# Designing a nanobody against a Schistosoma PDZ domain

The target was a PDZ domain-containing protein from Schistosoma, possibly just one domain of it. Its binding site combined a helical face, a short stretch of strand and nearby loops.

Target sequence: MPRKYYARLCTLQKWENYSGYGFSLQATKGKVGHYISEVDQQSPAFAAGLRDGDYVVEVNGVNIVPNQHQEVVQCILKNPSKVSLLVLDPESKAYFENNSINVSKFMVDIEKVYCPAVNPFTSGQKVNGHNELGHNSI

Starting nanobody: QVQLQESGGGLVQAGGSLRLSCAASGSIVSLAVTTWYRQAPGKQREWVATMNVGGDTNYASSVEGRFTLSRDNAKNTVYLQMNSLKPEDTAVYYCNLEDLRGDYWGQGTQVTVSS

Here is the predicted structure of the unmutated complex.
Amino acid sequence: MPRKYYARLCTLQKWENYSGYGFSLQATKGKVGHYISEVDQQSPAFAAGLRDGDYVVEVNGVNIVPNQHQEVVQCILKNPSKVSLLVLDPESKAYFENNSINVSKFMVDIEKVYCPAVNPFTSGQKVNGHNELGHNSI
Amino acid sequence: QVQLQESGGGLVQAGGSLRLSCAASGSIVSLAVTTWYRQAPGKQREWVATMNVGGDTNYASSVEGRFTLSRDNAKNTVYLQMNSLKPEDTAVYYCNLEDLRGDYWGQGTQVTVSS
Repeated sequence: MPRKYYARLCTLQKWENYSGYGFSLQATKGKVGHYISEVDQQSPAFAAGLRDGDYVVEVNGVNIVPNQHQEVVQCILKNPSKVSLLVLDPESKAYFENNSINVSKFMVDIEKVYCPAVNPFTSGQKVNGHNELGHNSI
Repeated sequence: QVQLQESGGGLVQAGGSLRLSCAASGSIVSLAVTTWYRQAPGKQREWVATMNVGGDTNYASSVEGRFTLSRDNAKNTVYLQMNSLKPEDTAVYYCNLEDLRGDYWGQGTQVTVSS
């Protein structure tokens, strides 16, 4: 069974046949910090295990909690093809804060989730002993 | 839902100026990377200029010093000021916008520079 409270390192990469990462970023109202929202089904964000409400601690190994919204978006988009996000679900965030536990890439109990390099949701083309182009003809 | 409206193209004599606009709806230009590309007849599309989220700009060597990107956040618009235009700048100019959700393209605007 997974631990009840843990950080997740979600590594997203763009797919050739998908536009963008498929999530939104919201500022925490009245406080520093940002959370994930509007995770699109069948997107790189979805495949990397991001969930609505995830709190973002680090972008590509850099703590961005104190940063302004535009600065965080800039960090995420700096590499045009991939990004790693260290995140906490709401329950884990509350637990670590209540117990004064610092969350960083150096924590031992980080669950790592990687978006596949190739879009697993496409009915895309098969060949050589499998299918022709996917069920949806172009 | 994201729409890009390009405008400002037209016919101009060599040495003249044009200002292209890329107005966005459904996405915020200050939270996106905006890139201008151009494509001349019979050629592959080429990179012209990019404005990053923080406002930093980079230009292709063929246009550096003549073209300038700027951004008006209140109008949610990115501009490409094109000065000292040459016949070689004749092309359809395309605006590309990339935010966290997706990658969006305008329809293109024709720029024609006569000698």

Numbering runs sequentially along each chain, without an antibody numbering scheme. Every structure and outcome here was predicted, and none comes from a binding measurement.

The nanobody's CDR1 and CDR2 initially met the target's helix, from H69 to L77. In CDR3, E98 formed a salt bridge with target K14, L100 lay among hydrophobic residues, and R101 reached target E38 and D40. Each step changed the baseline, the best design up to that point.

## Step 1: V53S/L100P

V53S/L100P ranked lower than the start. In CDR2, V53 had rested against target Q70, V73 and Q74, while the L100 backbone had hydrogen-bonded to target Y21. Serine offers less nonpolar surface and proline lacks a backbone NH, so either could have contributed. The variant could not be placed reliably.

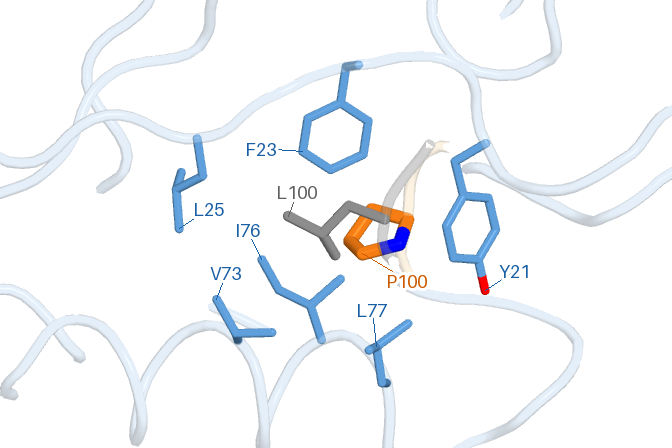
L100P overlaid on the earlier pose near target Y21, F23 and V73, with the old side chain gray, the new one orange and target residues blue. These views use one predicted model apiece and draw its polar contacts as dashes; the text counts only contacts that most of the models share.

## Step 2: R101Y

Predicted affinity fell sharply with R101Y. The arginine had formed salt bridges with target E38 and D40, plus hydrogen bonds to S24 and the E38 backbone. No dependable pose emerged, but neutral tyrosine cannot replace that charge pairing.

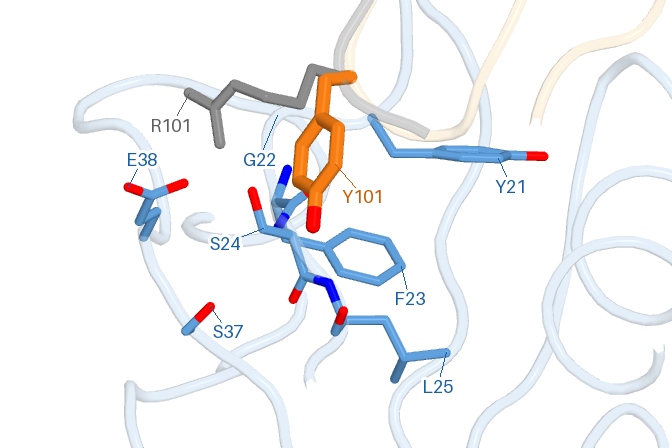
R101Y overlaid on the earlier pose near target F23, S24 and E38.

## Step 3: S30G/R101S

S30G/R101S was predicted to bind much worse, with an uncertain pose. In CDR1, S30 had bonded to target Q70 through its backbone, which glycine retains. The likelier cost was trading arginine for short, uncharged serine, although neither change was tested alone.

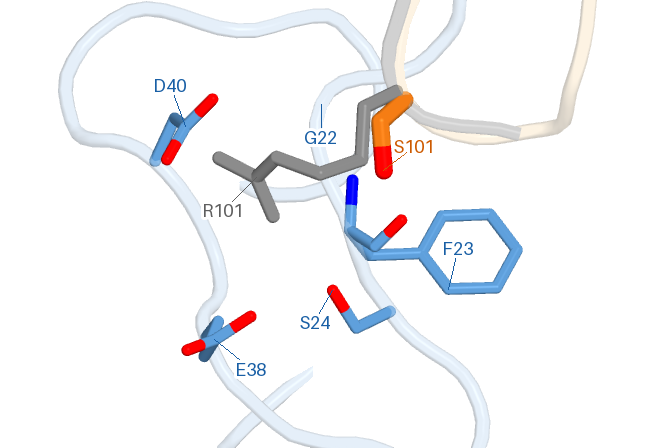
R101S overlaid on the earlier pose near target S24, E38 and D40.

## Step 4: G54D/R101Y

G54D/R101Y ranked far lower. G54, in CDR2, had only grazed target Q74, and the model could not settle where aspartate would sit. Since R101Y was already costly alone, this said little about position 54.

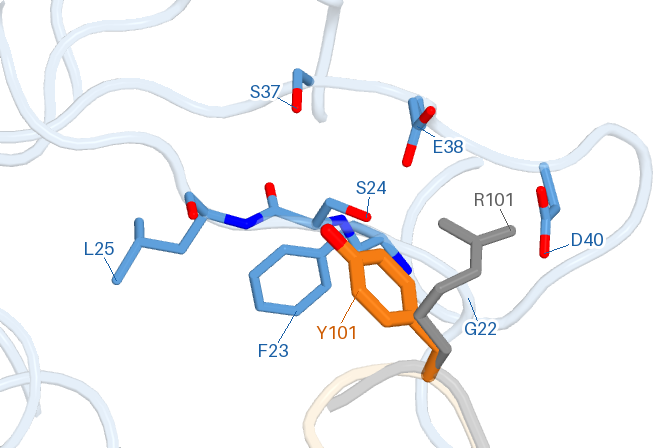
R101Y overlaid on the earlier pose beside target S24, E38 and D40.

## Step 5: L31I/R101N

With L31I/R101N, predicted affinity decreased steeply and the pose became unreliable. In CDR1, L31 had covered target H69, Q70 and V73. Isoleucine reshapes that hydrophobic side chain, while asparagine at 101 can hydrogen-bond but lacks arginine's reach and charge.

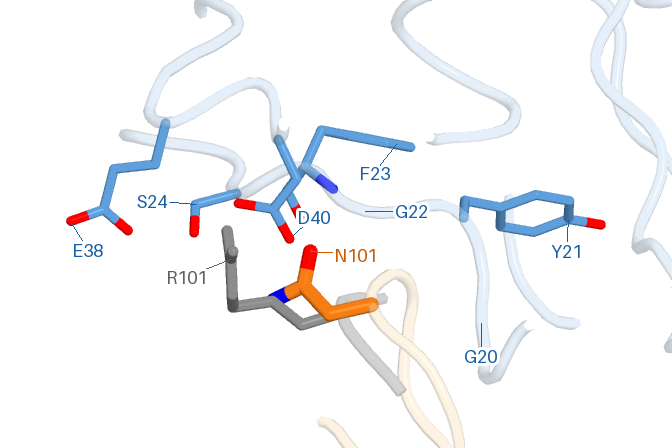
R101N overlaid on the earlier pose near target G22, E38 and D40.

## Step 6: L100F

L100F was expected to hurt badly. Leucine had nestled among target F23, V73, I76 and L77. Phenylalanine is also hydrophobic, so its larger, rigid ring may have been a poor fit, though no trustworthy pose was available to confirm this.

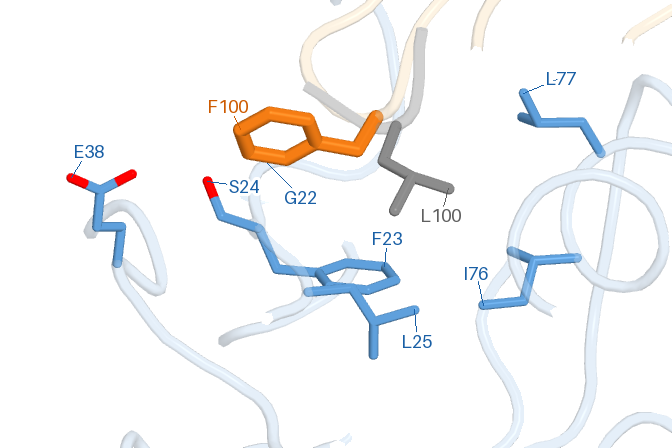
L100F overlaid on the earlier pose near target F23, I76 and L77.

## Step 7: R101H

R101H ranked far below the baseline, and its placement was doubtful. Histidine is shorter than arginine and mostly uncharged at neutral pH, probably making it a poor partner for target E38 and D40.

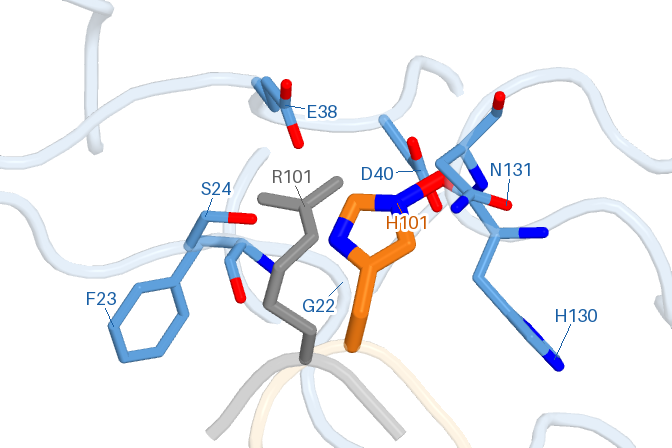
R101H shown with target S24, E38 and D40.

## Step 8: L100F/R101M

L100F/R101M was predicted to bind far worse, without a dependable pose. Methionine offers length but no charge for the target's acidic pair. Its own effect could not be separated from that of L100F, already unfavorable alone.

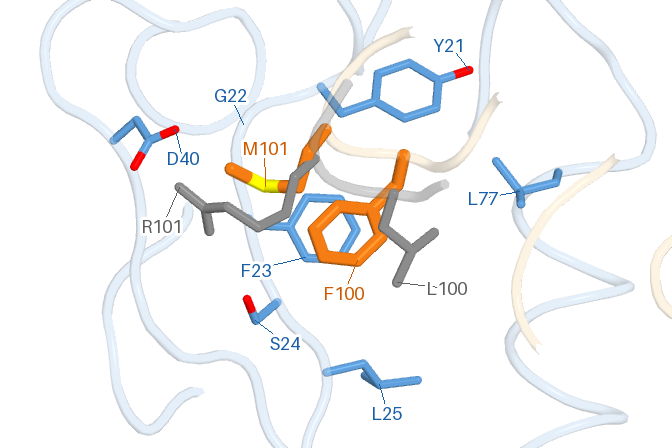
L100F/R101M overlaid on the earlier pose near target F23, L25, D40 and L77.

## Step 9: G54Y/L100Y

Predicted affinity fell heavily with G54Y/L100Y, and the binding mode was unresolved. Tyrosine at 100 plausibly shared phenylalanine's shape problem while adding a hydroxyl to a nonpolar pocket. The second ring, replacing glycine near target Q74, may also have contributed.

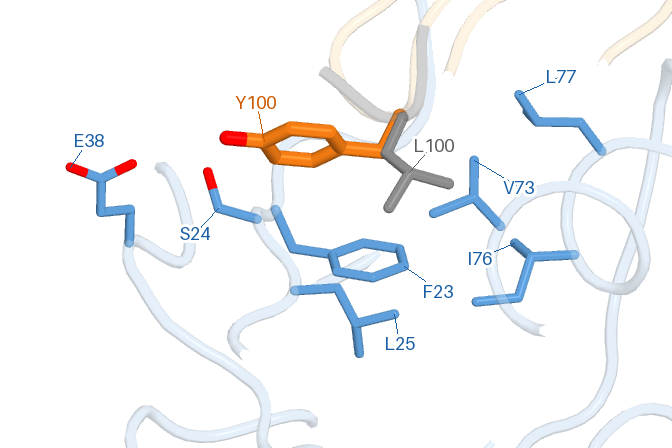
L100Y overlaid on the earlier pose near target F23, V73 and I76.

## Step 10: L31I

L31I alone ranked lower, with an uncertain pose. Isoleucine branches closer to the backbone than leucine, which may have spoiled the fit against target H69, Q70 and V73. The larger loss in step 5 suggested that R101N had added its own cost.

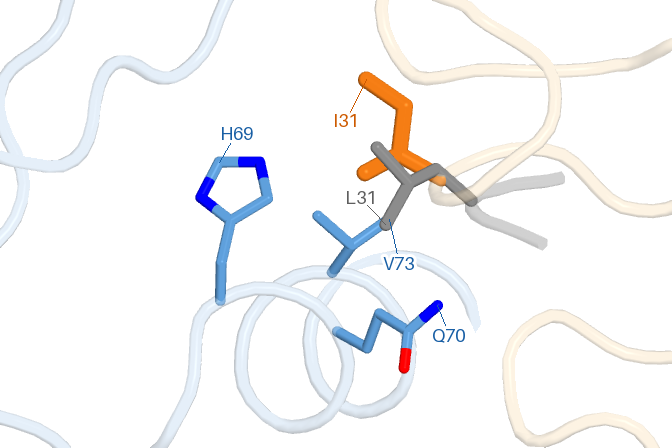
L31I shown with target H69, Q70 and V73.

## Step 11: L100P

L100P alone was predicted to bind much worse and could not be positioned reliably. Proline probably disturbed both the backbone pairing with target Y21 and the filling of the pocket. The contacts did not explain the milder loss when V53S accompanied it.

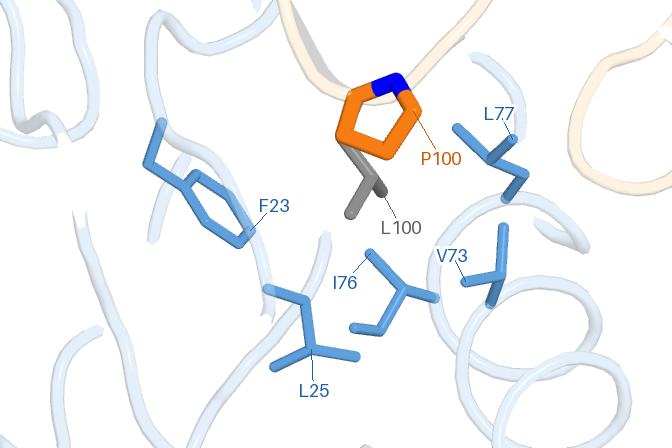
L100P overlaid on the earlier pose near target F23, V73 and L77.

## Step 12: L100I

Predicted affinity decreased with L100I, though less than with phenylalanine or proline alone. Isoleucine keeps leucine's size and hydrophobicity, so the pocket by target F23 and I76 appeared sensitive to branching too. The pose was again uncertain.

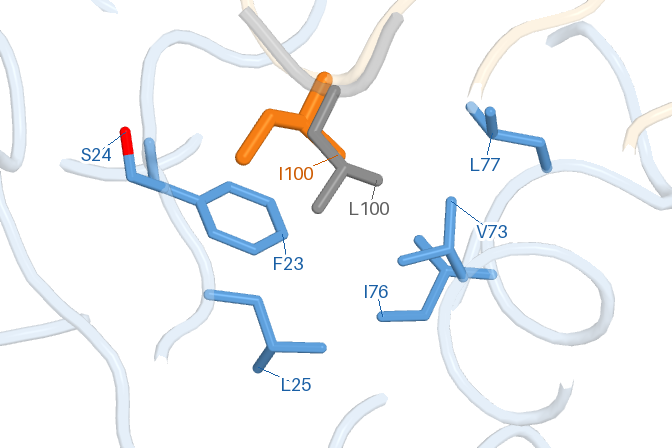
L100I overlaid on the earlier pose near target F23, L25 and I76.

## Step 13: G102Y

G102Y ranked higher and became the baseline. In CDR3, glycine had lightly brushed target S19 and G20, and tyrosine added only a glancing contact with D40. Neighboring R101 lost its hydrogen bonds to target S24 and the E38 backbone but settled against G22 and E38. The gain may therefore have been indirect.

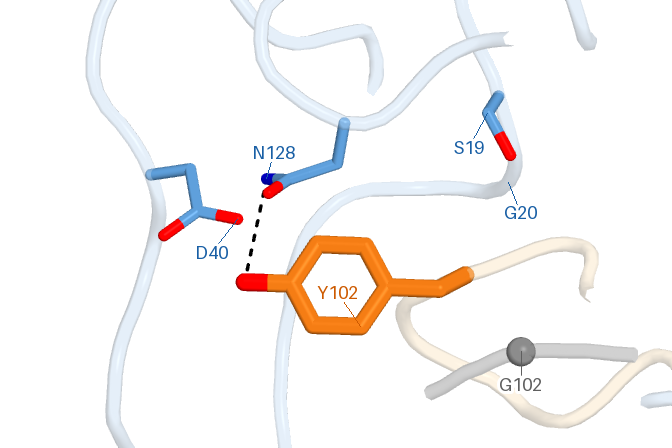
G102Y shown with target S19, G20 and D40.

## Step 14: Y102N

Y102N was expected to hurt relative to the new baseline. Asparagine lost the faint contact with target D40, and R101 reverted to its earlier hydrogen bonds, giving up its new packing. This fitted the idea that position 102 acted through its neighbor, so tyrosine stayed.

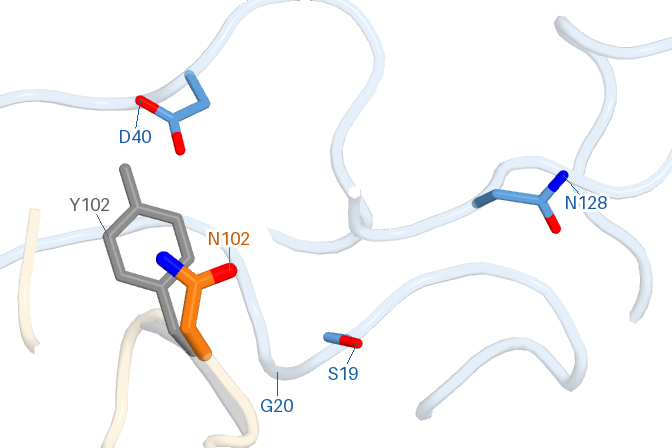
Y102N shown with target S19, G20 and D40.

## Step 15: R101K/D103I

Predicted affinity rose greatly with R101K/D103I, and both changes were carried forward. Lysine kept the salt bridge to target D40 but lost the one to E38. It gained a hydrogen bond to the E38 backbone, and its own backbone paired with target G22 and F23, much as peptides bind PDZ domains.

Isoleucine at 103 kept the backbone bond to target S19 and extended its packing to G20, while binder E98 gained contact with target L77. Removing aspartate may also have eased repulsion from the target's acidic residues. Neither change was isolated, so the credit belonged to the pair.

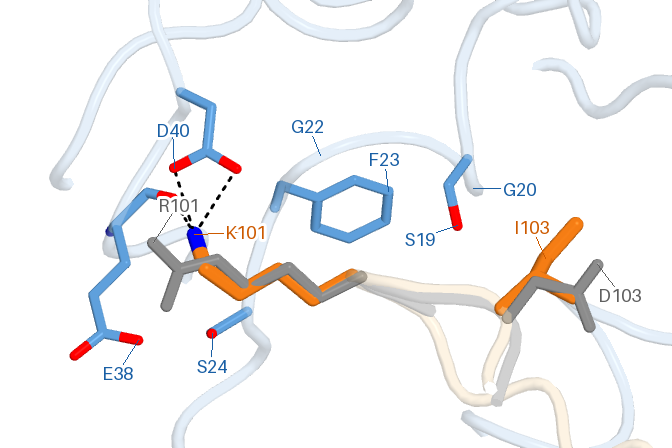
R101K/D103I shown with target S19, G20, G22, F23, E38 and D40.

## Step 16: V33M/L100G

V33M/L100G ranked far lower and gave no credible pose. Glycine removed the side chain that now touched target F23, L25, V73, I76 and L77, probably leaving a cavity. Methionine, replacing the CDR1 valine against target L77, could not be judged separately.

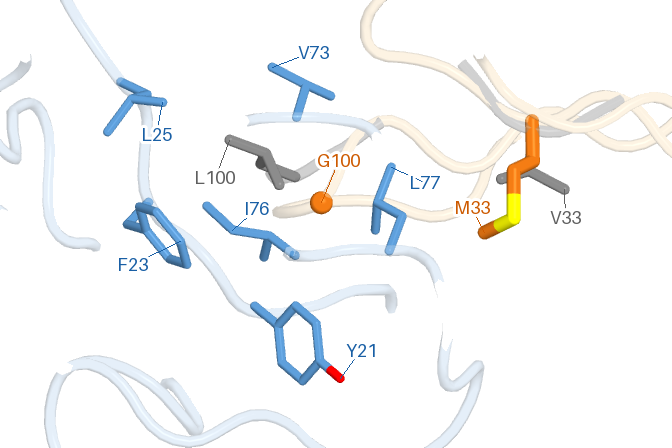
V33M/L100G overlaid on the earlier pose near target F23, L25 and L77.

## Step 17: Y102G

Predicted affinity increased with Y102G, making this the baseline. Binder V53 gained contact with target L77, and K101 shifted its packing from G22 to D40, while I103 lost its backbone bond to S19. These mixed shifts did not clearly explain the gain. Tyrosine had been favored beside R101 and D103, so the preference at 102 apparently depended on its neighbors.

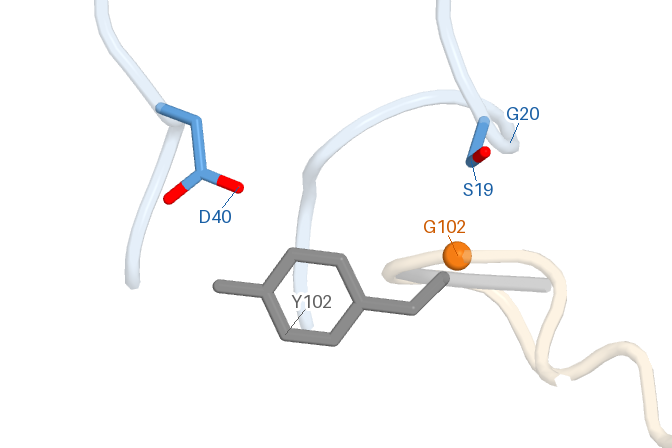
Y102G shown with target S19, G20 and D40.

## Step 18: L31Y

L31Y was predicted to bind worse and was not kept. Tyrosine touched the same target residues as leucine: H69, Q70 and V73. Binder N52 gained contact with Q74 and I103 regained its bond to S19, but V53 lost L77. The larger ring may have shifted the nanobody along the helix.

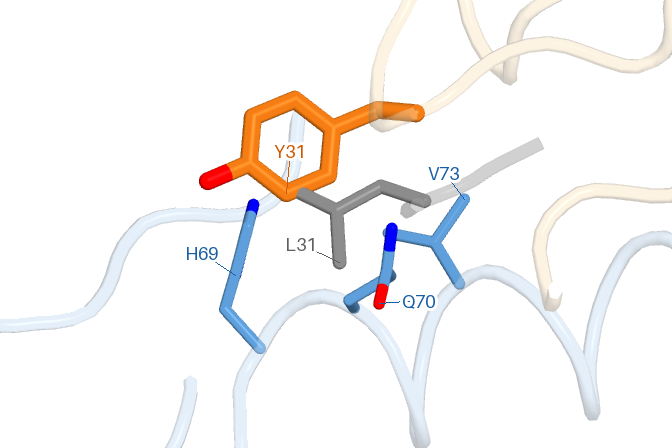
L31Y shown with target H69, Q70 and V73.

## The final design

The best design came from step 17 and differed from the start only by R101K/D103I. It ranked far higher, with a confidently predicted interface.

Final nanobody: QVQLQESGGGLVQAGGSLRLSCAASGSIVSLAVTTWYRQAPGKQREWVATMNVGGDTNYASSVEGRFTLSRDNAKNTVYLQMNSLKPEDTAVYYCNLEDLKGIYWGQGTQVTVSS

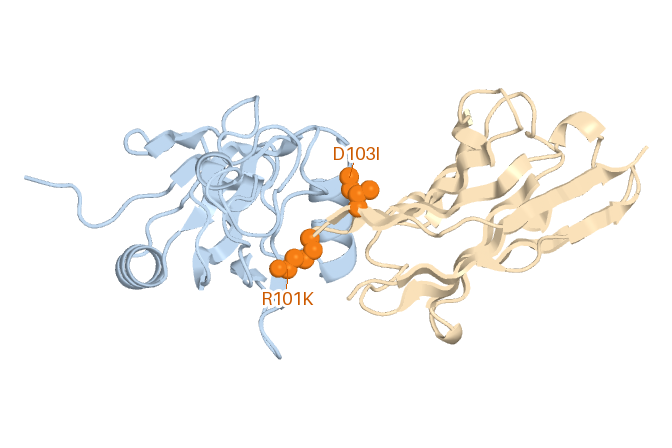
The final complex, with the target pale blue, the binder pale orange and side chains differing from the start as orange spheres.

## What this target wants from a binder

The predictions favor a CDR3 that pairs its backbone with target Y21, G22 and F23, anchored by leucine at 100 in the hydrophobic pocket and a long, positive side chain at 101 reaching target D40. Lysine at 101 with isoleucine at 103 ranked best, and beside that pair glycine was preferred to tyrosine at 102.

Along the target's helix, the predictions favor leucine at binder position 31 over isoleucine or tyrosine. Binder V33 and V53 supplied further nonpolar contact, and E98 paired with target K14, though none was tested alone. The changes to avoid are aromatic rings, proline, isoleucine and probably glycine at 100, and any loss of positive charge at 101.